User: The target is a bacterial isochorismatase-like domain-containing protein.

Target sequence: MTDLQPRSTAVVLIDLQHGILARELAPHPAAHVVANAARLTAAWRAAGATVVYVRVALGDIHTHVVDRPRARPDSFPANACDILPEAGMREGDFLVTKRQWGAFHATELDQILRRRGIRTIILGGVATNIGVETTARAAHDLGYDIVFAEDATSTLTADMHRFAFEQMFPTMGRVRSTDQLLAALPA

Starting nanobody, numbered sequentially along the chain: AVQLQASGGGFVQPGGSLRLSCAASGFTIRNRIFGWFRQAPGKEREFVSYIGSIGGFKVYADSVKGRFTISRDNSKNTVYLQMNSLRAEDTATYYCAKIRGEYFYFPTDGVDYWGQGTQVTVSS

Here is the predicted structure of the unmutated complex.
Amino acid sequence: MTDLQPRSTAVVLIDLQHGILARELAPHPAAHVVANAARLTAAWRAAGATVVYVRVALGDIHTHVVDRPRARPDSFPANACDILPEAGMREGDFLVTKRQWGAFHATELDQILRRRGIRTIILGGVATNIGVETTARAAHDLGYDIVFAEDATSTLTADMHRFAFEQMFPTMGRVRSTDQLLAALPA
Amino acid sequence: AVQLQASGGGFVQPGGSLRLSCAASGFTIRNRIFGWFRQAPGKEREFVSYIGSIGGFKVYADSVKGRFTISRDNSKNTVYLQMNSLRAEDTATYYCAKIRGEYFYFPTDGVDYWGQGTQVTVSS
Repeated sequence: MTDLQPRSTAVVLIDLQHGILARELAPHPAAHVVANAARLTAAWRAAGATVVYVRVALGDIHTHVVDRPRARPDSFPANACDILPEAGMREGDFLVTKRQWGAFHATELDQILRRRGIRTIILGGVATNIGVETTARAAHDLGYDIVFAEDATSTLTADMHRFAFEQMFPTMGRVRSTDQLLAALPA
Repeated sequence: AVQLQASGGGFVQPGGSLRLSCAASGFTIRNRIFGWFRQAPGKEREFVSYIGSIGGFKVYADSVKGRFTISRDNSKNTVYLQMNSLRAEDTATYYCAKIRGEYFYFPTDGVDYWGQGTQVTVSS
């Protein structure tokens, strides 16, 4: 891990917002994901890393014809797209709004990262095999190195999370715990 | 055994207030989703409110917005519904429920456990 240079590293956290975190997550409960994300961003920000929180505009997501449709409320609560305060966002962090699964498509994320000389993304958030994985696959195609924060990531079932972290993510990047990523910072 | 025990119903005049409680036993409410539903005689059971796994996310039916407040106390393993400015149309049996947390649904198809109902009667 000593190859991670904070000034060329970004911590990117997917959808740590009220309307997403209000669900029953597995394997890591929402409170644990948020606490680990806050620990991670605090330490890496202090070391000079770029910190990005991504949110999804729940009212603007396109509806697809699918075999497992999801009911959509007539309206979302006003705070549904707000990042939880406990997730640790600070003045100077970037906030990126997406309207789909992936954080790169039709957003300013790549521009932010390129302008700041970012080569490596520490990636976490919700959901493992949906927005997190879609973002990872795009980052891989764009040439970023990826480190996945396993215990700052969660989804709907433990099986979905396990498949992504055991079978997919090791082929796209490195898998680490929040504690391992904190220990990777220089003394 | 998993149980949800609703209480706090009663008779109240229009404009009055009641506080319903839903005490869980056999499991912890921490990190789980709960809601309140109601059923008037001869009508379908309808959604009233829910509270997400993290207690800052609350959803209300339009008919109760601004009058009802859902809350939770994880240390007492209890979910609450504060009902203010009650109206005759609020008369119903009120049920609490543990809601399935898999999807972005309003919860009509996603109840894992129903509590027993408590009667609320609003009459002059």

Every structure and binding outcome here is computed rather than measured.

What happens on changing the binder's phenylalanine 57 to valine?

Model: Predicted affinity decreases. In CDR2, Phe57 rests against the target's His18, Gly19, Ala22, Pro77 and Ala80. The mutant cannot be placed reliably, and valine is probably too small to span that patch.

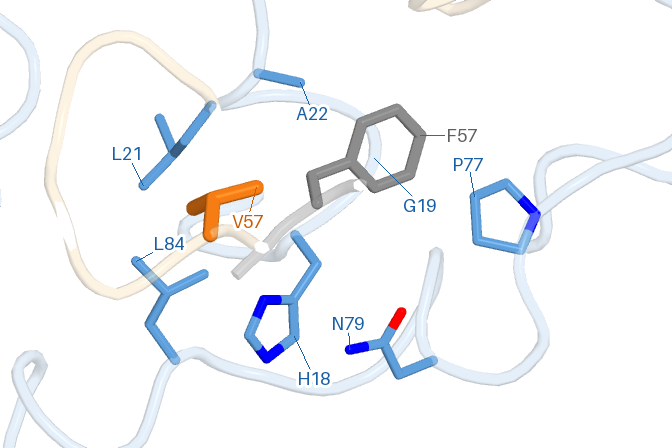
Phenylalanine 57 (gray) to valine (orange), with target His18, Gly19, Ala22 and Pro77 in blue. Each close-up shows one of several predicted models, with close polar atoms joined by dashes; some don't hold up in repeat predictions, and the text doesn't count them.

User: What about phenylalanine 57 to leucine with isoleucine 99 to arginine?

Model: The pair lowers predicted affinity and leaves the pose uncertain. Ile99 in CDR3 has no steady target contact to lose, which points toward the missing aromatic ring, but either replacement could be responsible.

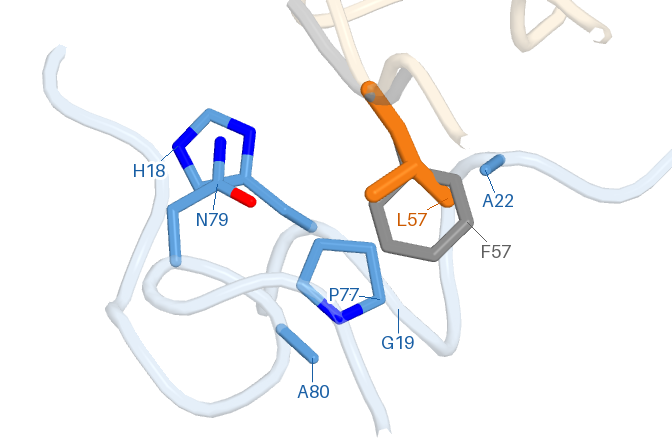
Phenylalanine 57 to leucine, overlaid on the earlier pose near target His18, Ala22 and Pro77.

User: And serine 53 to glycine?

Model: Predicted affinity decreases, with no dependable pose. Ser53 in CDR2 hydrogen-bonds to the target backbone at Leu21, Ala22 and Arg23. Glycine lacks the hydroxyl and may also loosen the loop.

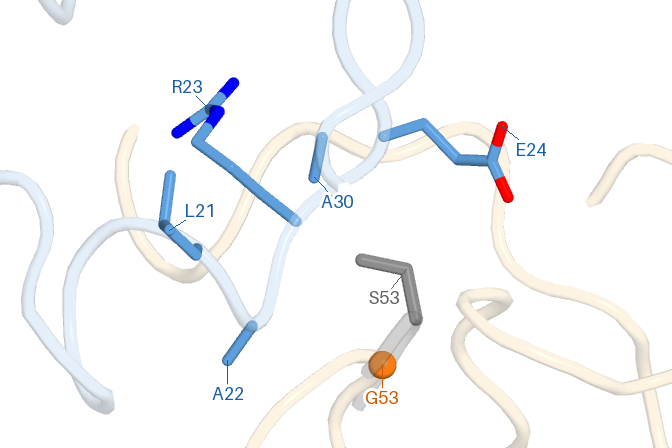
Serine 53 to glycine, beside target Leu21, Ala22 and Arg23.

User: How does isoleucine 54 to glutamate fare with phenylalanine 104 to tryptophan?

Model: This mutant's predicted affinity decreases, and its placement is unclear. Ile54 in CDR2 contacts target Ala30 and Leu84, while Phe104 in CDR3 meets target Ile20, Arg23 and Leu58. Charge on a nonpolar patch or an oversized ring could each interfere.

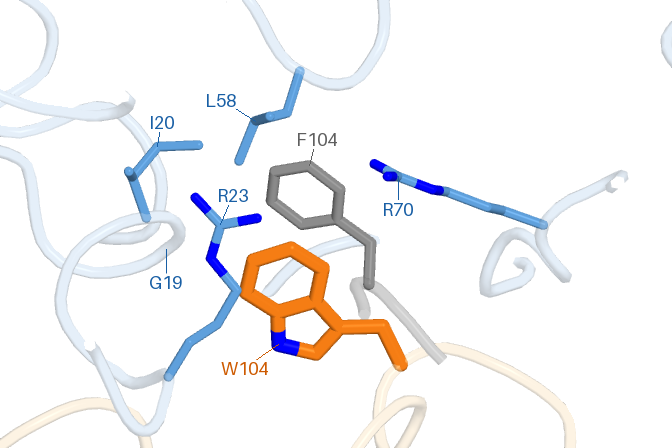
Phenylalanine 104 to tryptophan, overlaid on the earlier pose near target Ile20, Arg23 and Leu58.

User: What about isoleucine 54 to valine?

Model: Predicted affinity decreases, and no reliable pose emerges. Valine is hydrophobic too, but one carbon smaller, so it may fall short of target Ala30 and Leu84.

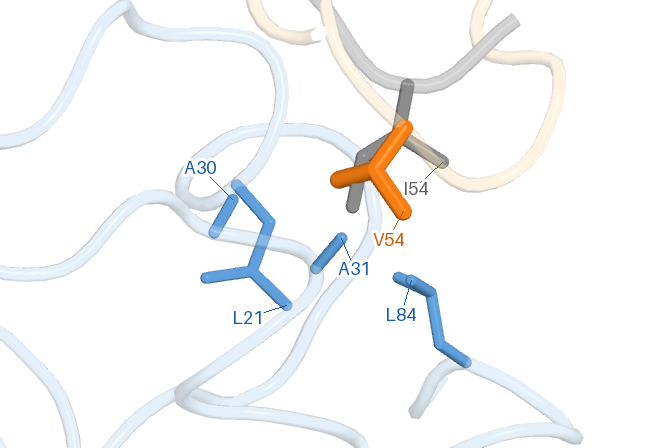
Isoleucine 54 to valine, beside target Leu21, Ala30, Ala31 and Leu84.

User: And isoleucine 54 to serine?

Model: Again predicted affinity decreases, with the pose unresolved. Serine is small and polar, and together with valine it suggests that this patch needs enough nonpolar bulk.

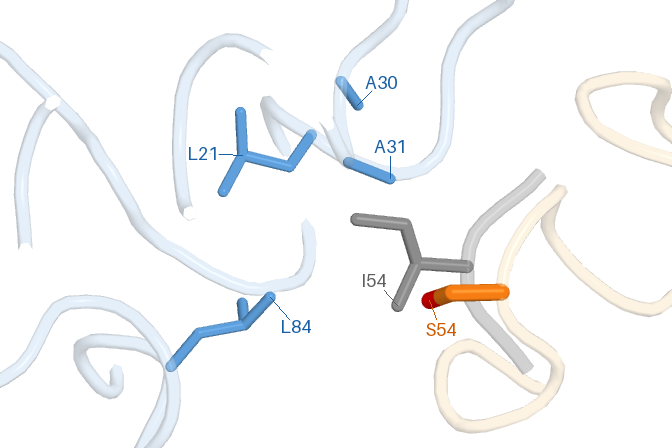
Isoleucine 54 to serine, overlaid on the earlier pose near target Ala30 and Leu84.

User: What does glutamate 102 to phenylalanine do?

Model: Predicted affinity increases, making this the best design so far. Glu102 in CDR3 has no stable contact, whereas the Phe102 backbone hydrogen-bonds to that of target Ala22. The binder shifts: its Ile33 meets target Ala22, Ile54 reaches target Val34, and Arg100 bonds backbone to backbone with target Glu24. Ser53 gives up its bonds to target Leu21 and Ala22. The benefit may come from reseating the loops more than from the ring itself.

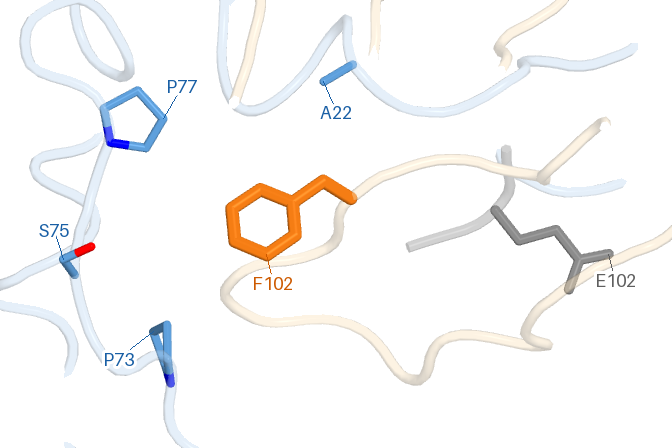
Glutamate 102 to phenylalanine near target Ala22, Pro73 and Pro77, with the old binder overlaid on the new pose.

User: Keeping Phe102, what about arginine 100 to glutamine?

Model: Predicted affinity decreases sharply, and the pose becomes uncertain. Arg100 in CDR3 lies near the like-charged target Arg23, and glutamine could make the same backbone bond to target Glu24, so the contacts do not explain the loss.

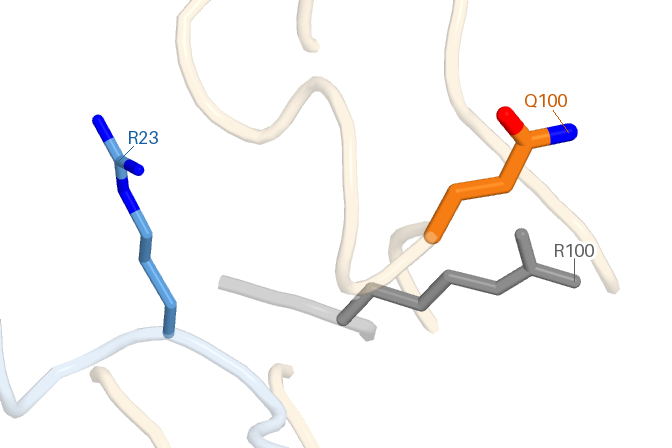
Arginine 100 to glutamine, beside target Arg23.

User: And glycine 55 to serine with lysine 98 to tyrosine?

Model: There is a large decrease in predicted affinity, without a trustworthy pose. Tyrosine cannot reproduce the salt bridge from Lys98 in CDR3 to target Glu24. Gly55 in CDR2 grazes target His18, Leu84 and Glu86, where serine might be crowded. The effects cannot be separated.

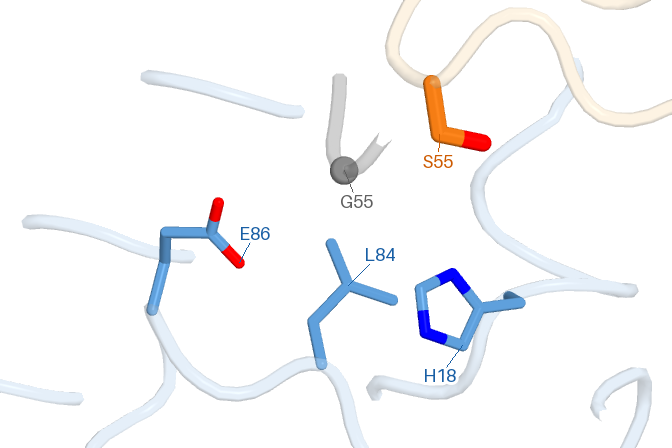
Glycine 55 to serine, beside target His18, Leu84 and Glu86.

User: How about arginine 100 to aspartate?

Model: Predicted affinity decreases steeply, leaving no clear pose, although aspartate might be expected to attract target Arg23. Since neutral glutamine also fares badly, arginine may help shape the binder's loop.

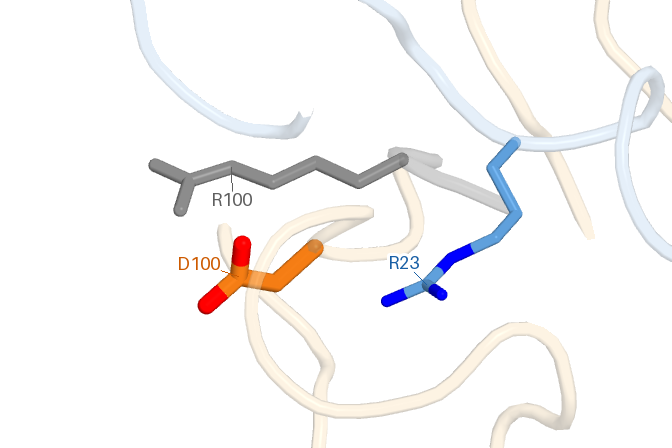
Arginine 100 to aspartate, beside target Arg23.

User: What follows from phenylalanine 57 to serine?

Model: Predicted affinity decreases greatly. In the best design so far, Phe57 covers target His18, Ala22, Pro77 and Asn79. The mutant has no settled placement, and serine presumably leaves that surface bare.

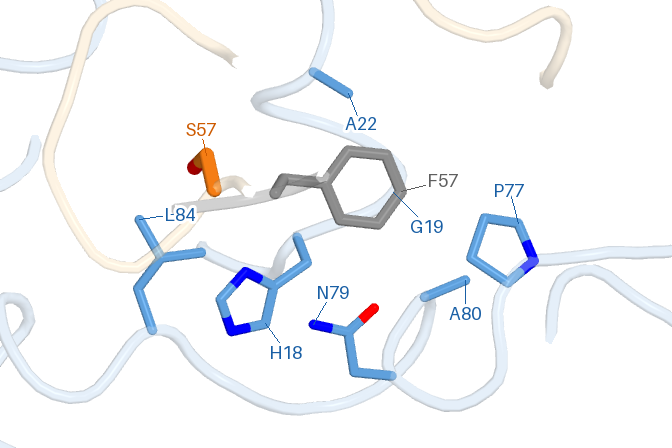
Phenylalanine 57 to serine, beside target His18, Ala22, Pro77 and Asn79.

User: And tyrosine 103 to aspartate?

Model: Predicted affinity decreases. Tyr103 in CDR3 has no lasting contact, while Asp103 lies against target Arg70 and forms a salt bridge with it. The binder shifts, gaining contacts with target Leu21, Arg23 and Ile130, but its Ile33 leaves target Ala22 and its Ile54 leaves target Ala31 and Val34. A new salt bridge apparently need not repay the cost of rearrangement.

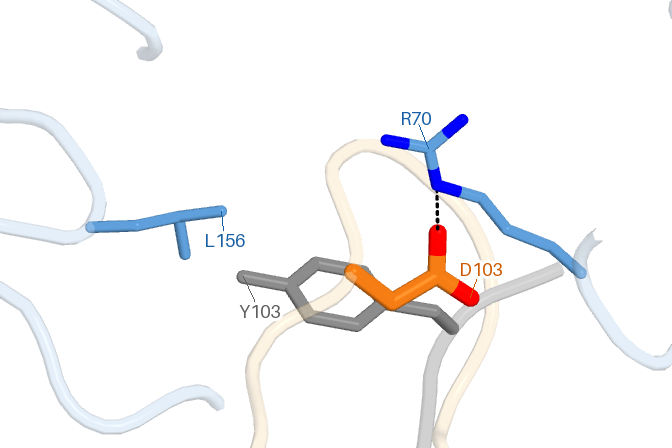
Tyrosine 103 to aspartate near target Arg70 and Leu156, with the old binder overlaid on the new pose.

User: What about phenylalanine 106 to isoleucine?

Model: This brings a large decrease in predicted affinity and an unreliable pose. Phe106 in CDR3 leans on target Ile130, which a shorter, branched side chain may not reach.

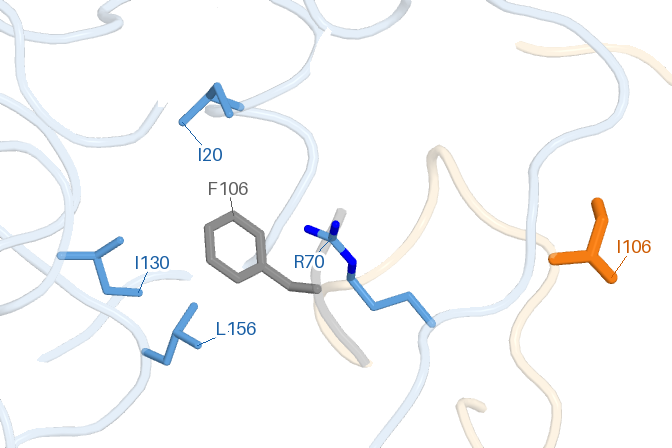
Phenylalanine 106 to isoleucine, overlaid on the earlier pose near target Ile20, Ile130 and Leu156.

User: And isoleucine 99 to leucine?

Model: Predicted affinity decreases sharply, with the placement in doubt. Ile99 only brushes target Glu24, so direct contact explains little. Its branching may support the conformation of CDR3.

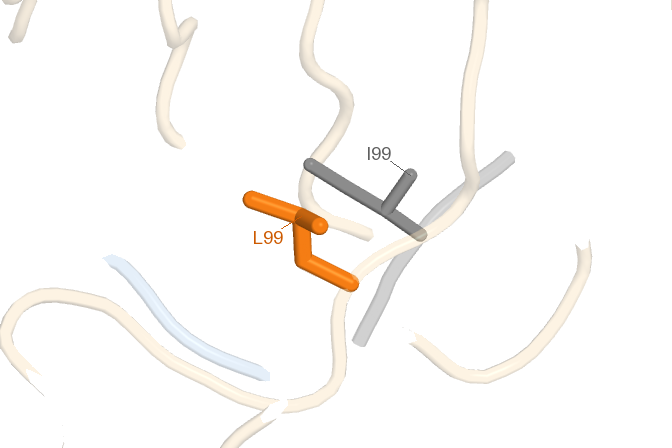
Isoleucine 99 to leucine, with no target residue close enough to draw.

User: How does serine 53 to alanine fare with phenylalanine 104 to leucine?

Model: Together they greatly decrease predicted affinity and give no firm pose. Ser53 has no steady contact at this stage, while Phe104 sits against target Gly19, Leu58, Phe76 and Pro77. Lost aromatic packing is plausible, though neither replacement is isolated.

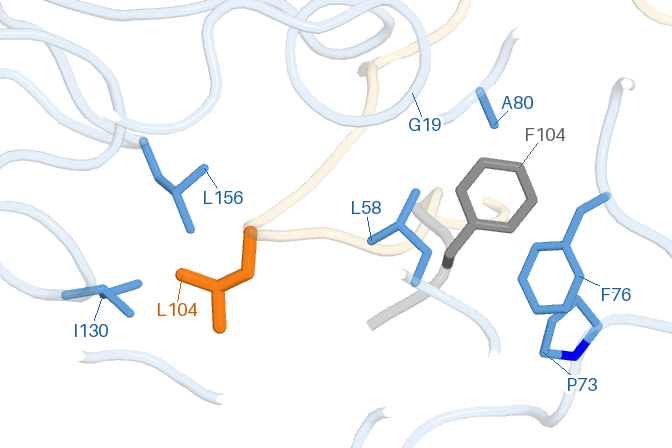
Phenylalanine 104 to leucine, overlaid on the earlier pose near target Gly19, Leu58 and Phe76.

User: What about lysine 58 to threonine with tyrosine 103 to glycine?

Model: Predicted affinity increases greatly, and this becomes the best design so far. Neither old residue engages the target steadily. Thr58 in CDR2 just grazes target Pro77, and Gly103 skims target Ala71 and Pro73. Elsewhere, binder Tyr50 hydrogen-bonds to the backbone of target Ala22, Phe104 meets that alanine as Ile33 leaves it, and Tyr105 contacts target Val56. Smaller residues may let their neighbors settle, but the credit belongs to the pair.

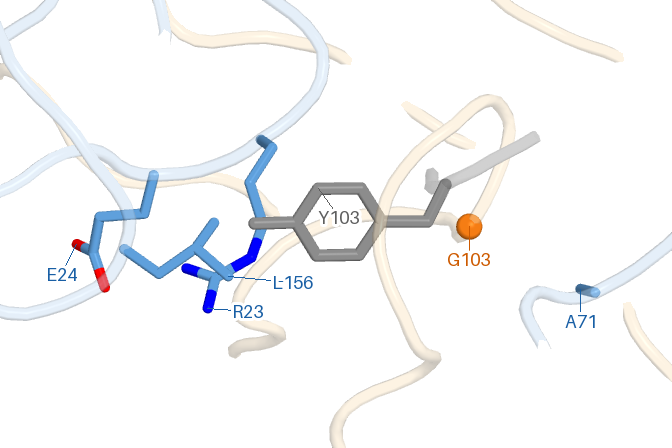
Tyrosine 103 to glycine, near target Arg23, Glu24, Ala71 and Leu156.

User: Carrying those forward, what does isoleucine 33 to alanine do?

Model: It increases predicted affinity and is kept. Ile33 in CDR1 presses on target Arg23 and Glu24, whereas alanine only brushes target Ala22 and Arg23. Binder Arg32 gains packing and a salt bridge with target Glu24, and Ser53 regains its bond to the target's Leu21 backbone, though some packing against target Ala22 and Val34 is lost. Trimming the side chain probably makes room for these polar contacts.

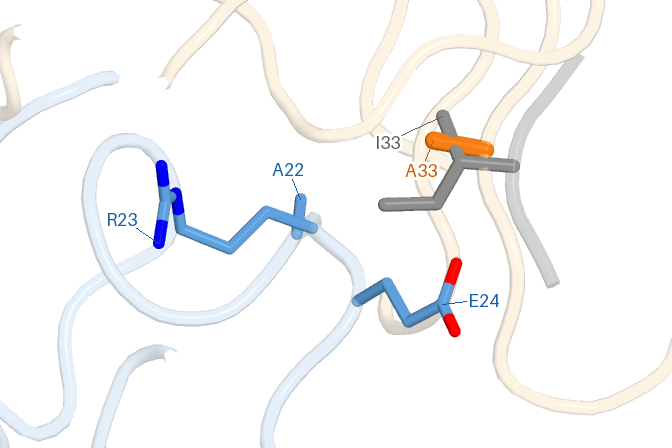
Isoleucine 33 to alanine, beside target Ala22, Arg23 and Glu24.

User: Which design is best overall, and what does this target want?

Model: The best combines Ala33, Thr58, Phe102 and Gly103. Its predicted affinity is far above the start's, and its interface is modelled with confidence.

Its sequence: AVQLQASGGGFVQPGGSLRLSCAASGFTIRNRAFGWFRQAPGKEREFVSYIGSIGGFTVYADSVKGRFTISRDNSKNTVYLQMNSLRAEDTATYYCAKIRGFGFYFPTDGVDYWGQGTQVTVSS

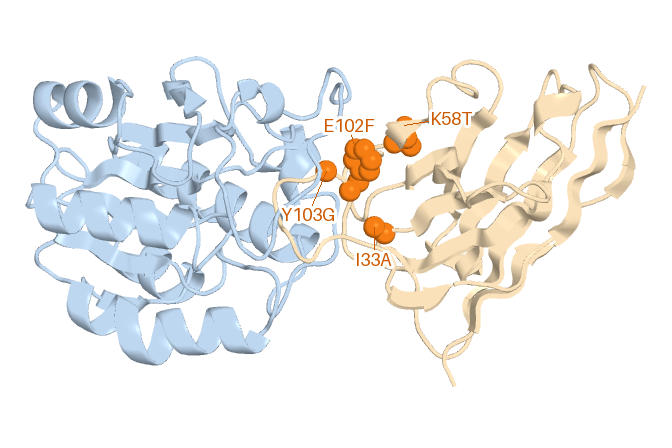
The final complex, with the target pale blue, the binder pale orange and side chains that differ from the start as orange spheres.

In CDR2, the predictions favor an aromatic ring at 57 over target His18, Ala22 and Pro77, isoleucine at 54 against target Leu21, Ala30 and Leu84, and hydroxyls at 50 and 53 for the target backbone from Leu21 to Arg23.

In CDR3, the favored design presents aromatic side chains to largely nonpolar surfaces: Phe104 to target Ala71 and Pro73, Tyr105 to target Ile20, Leu58 and Ile61, and Phe106 to target Ile20, Ile130 and Leu156. Charges are paired too, with binder Arg32 and Lys98 bridging to target Glu24, and binder Asp109 to target Arg23.

Around these contacts, the predictions favor Phe102, a small residue at 33, and Thr58 together with Gly103. They argue against shrinking 54, 57 or 106, putting aspartate at 103, or replacing Ile99 or Arg100, which appear to matter more than their contacts suggest.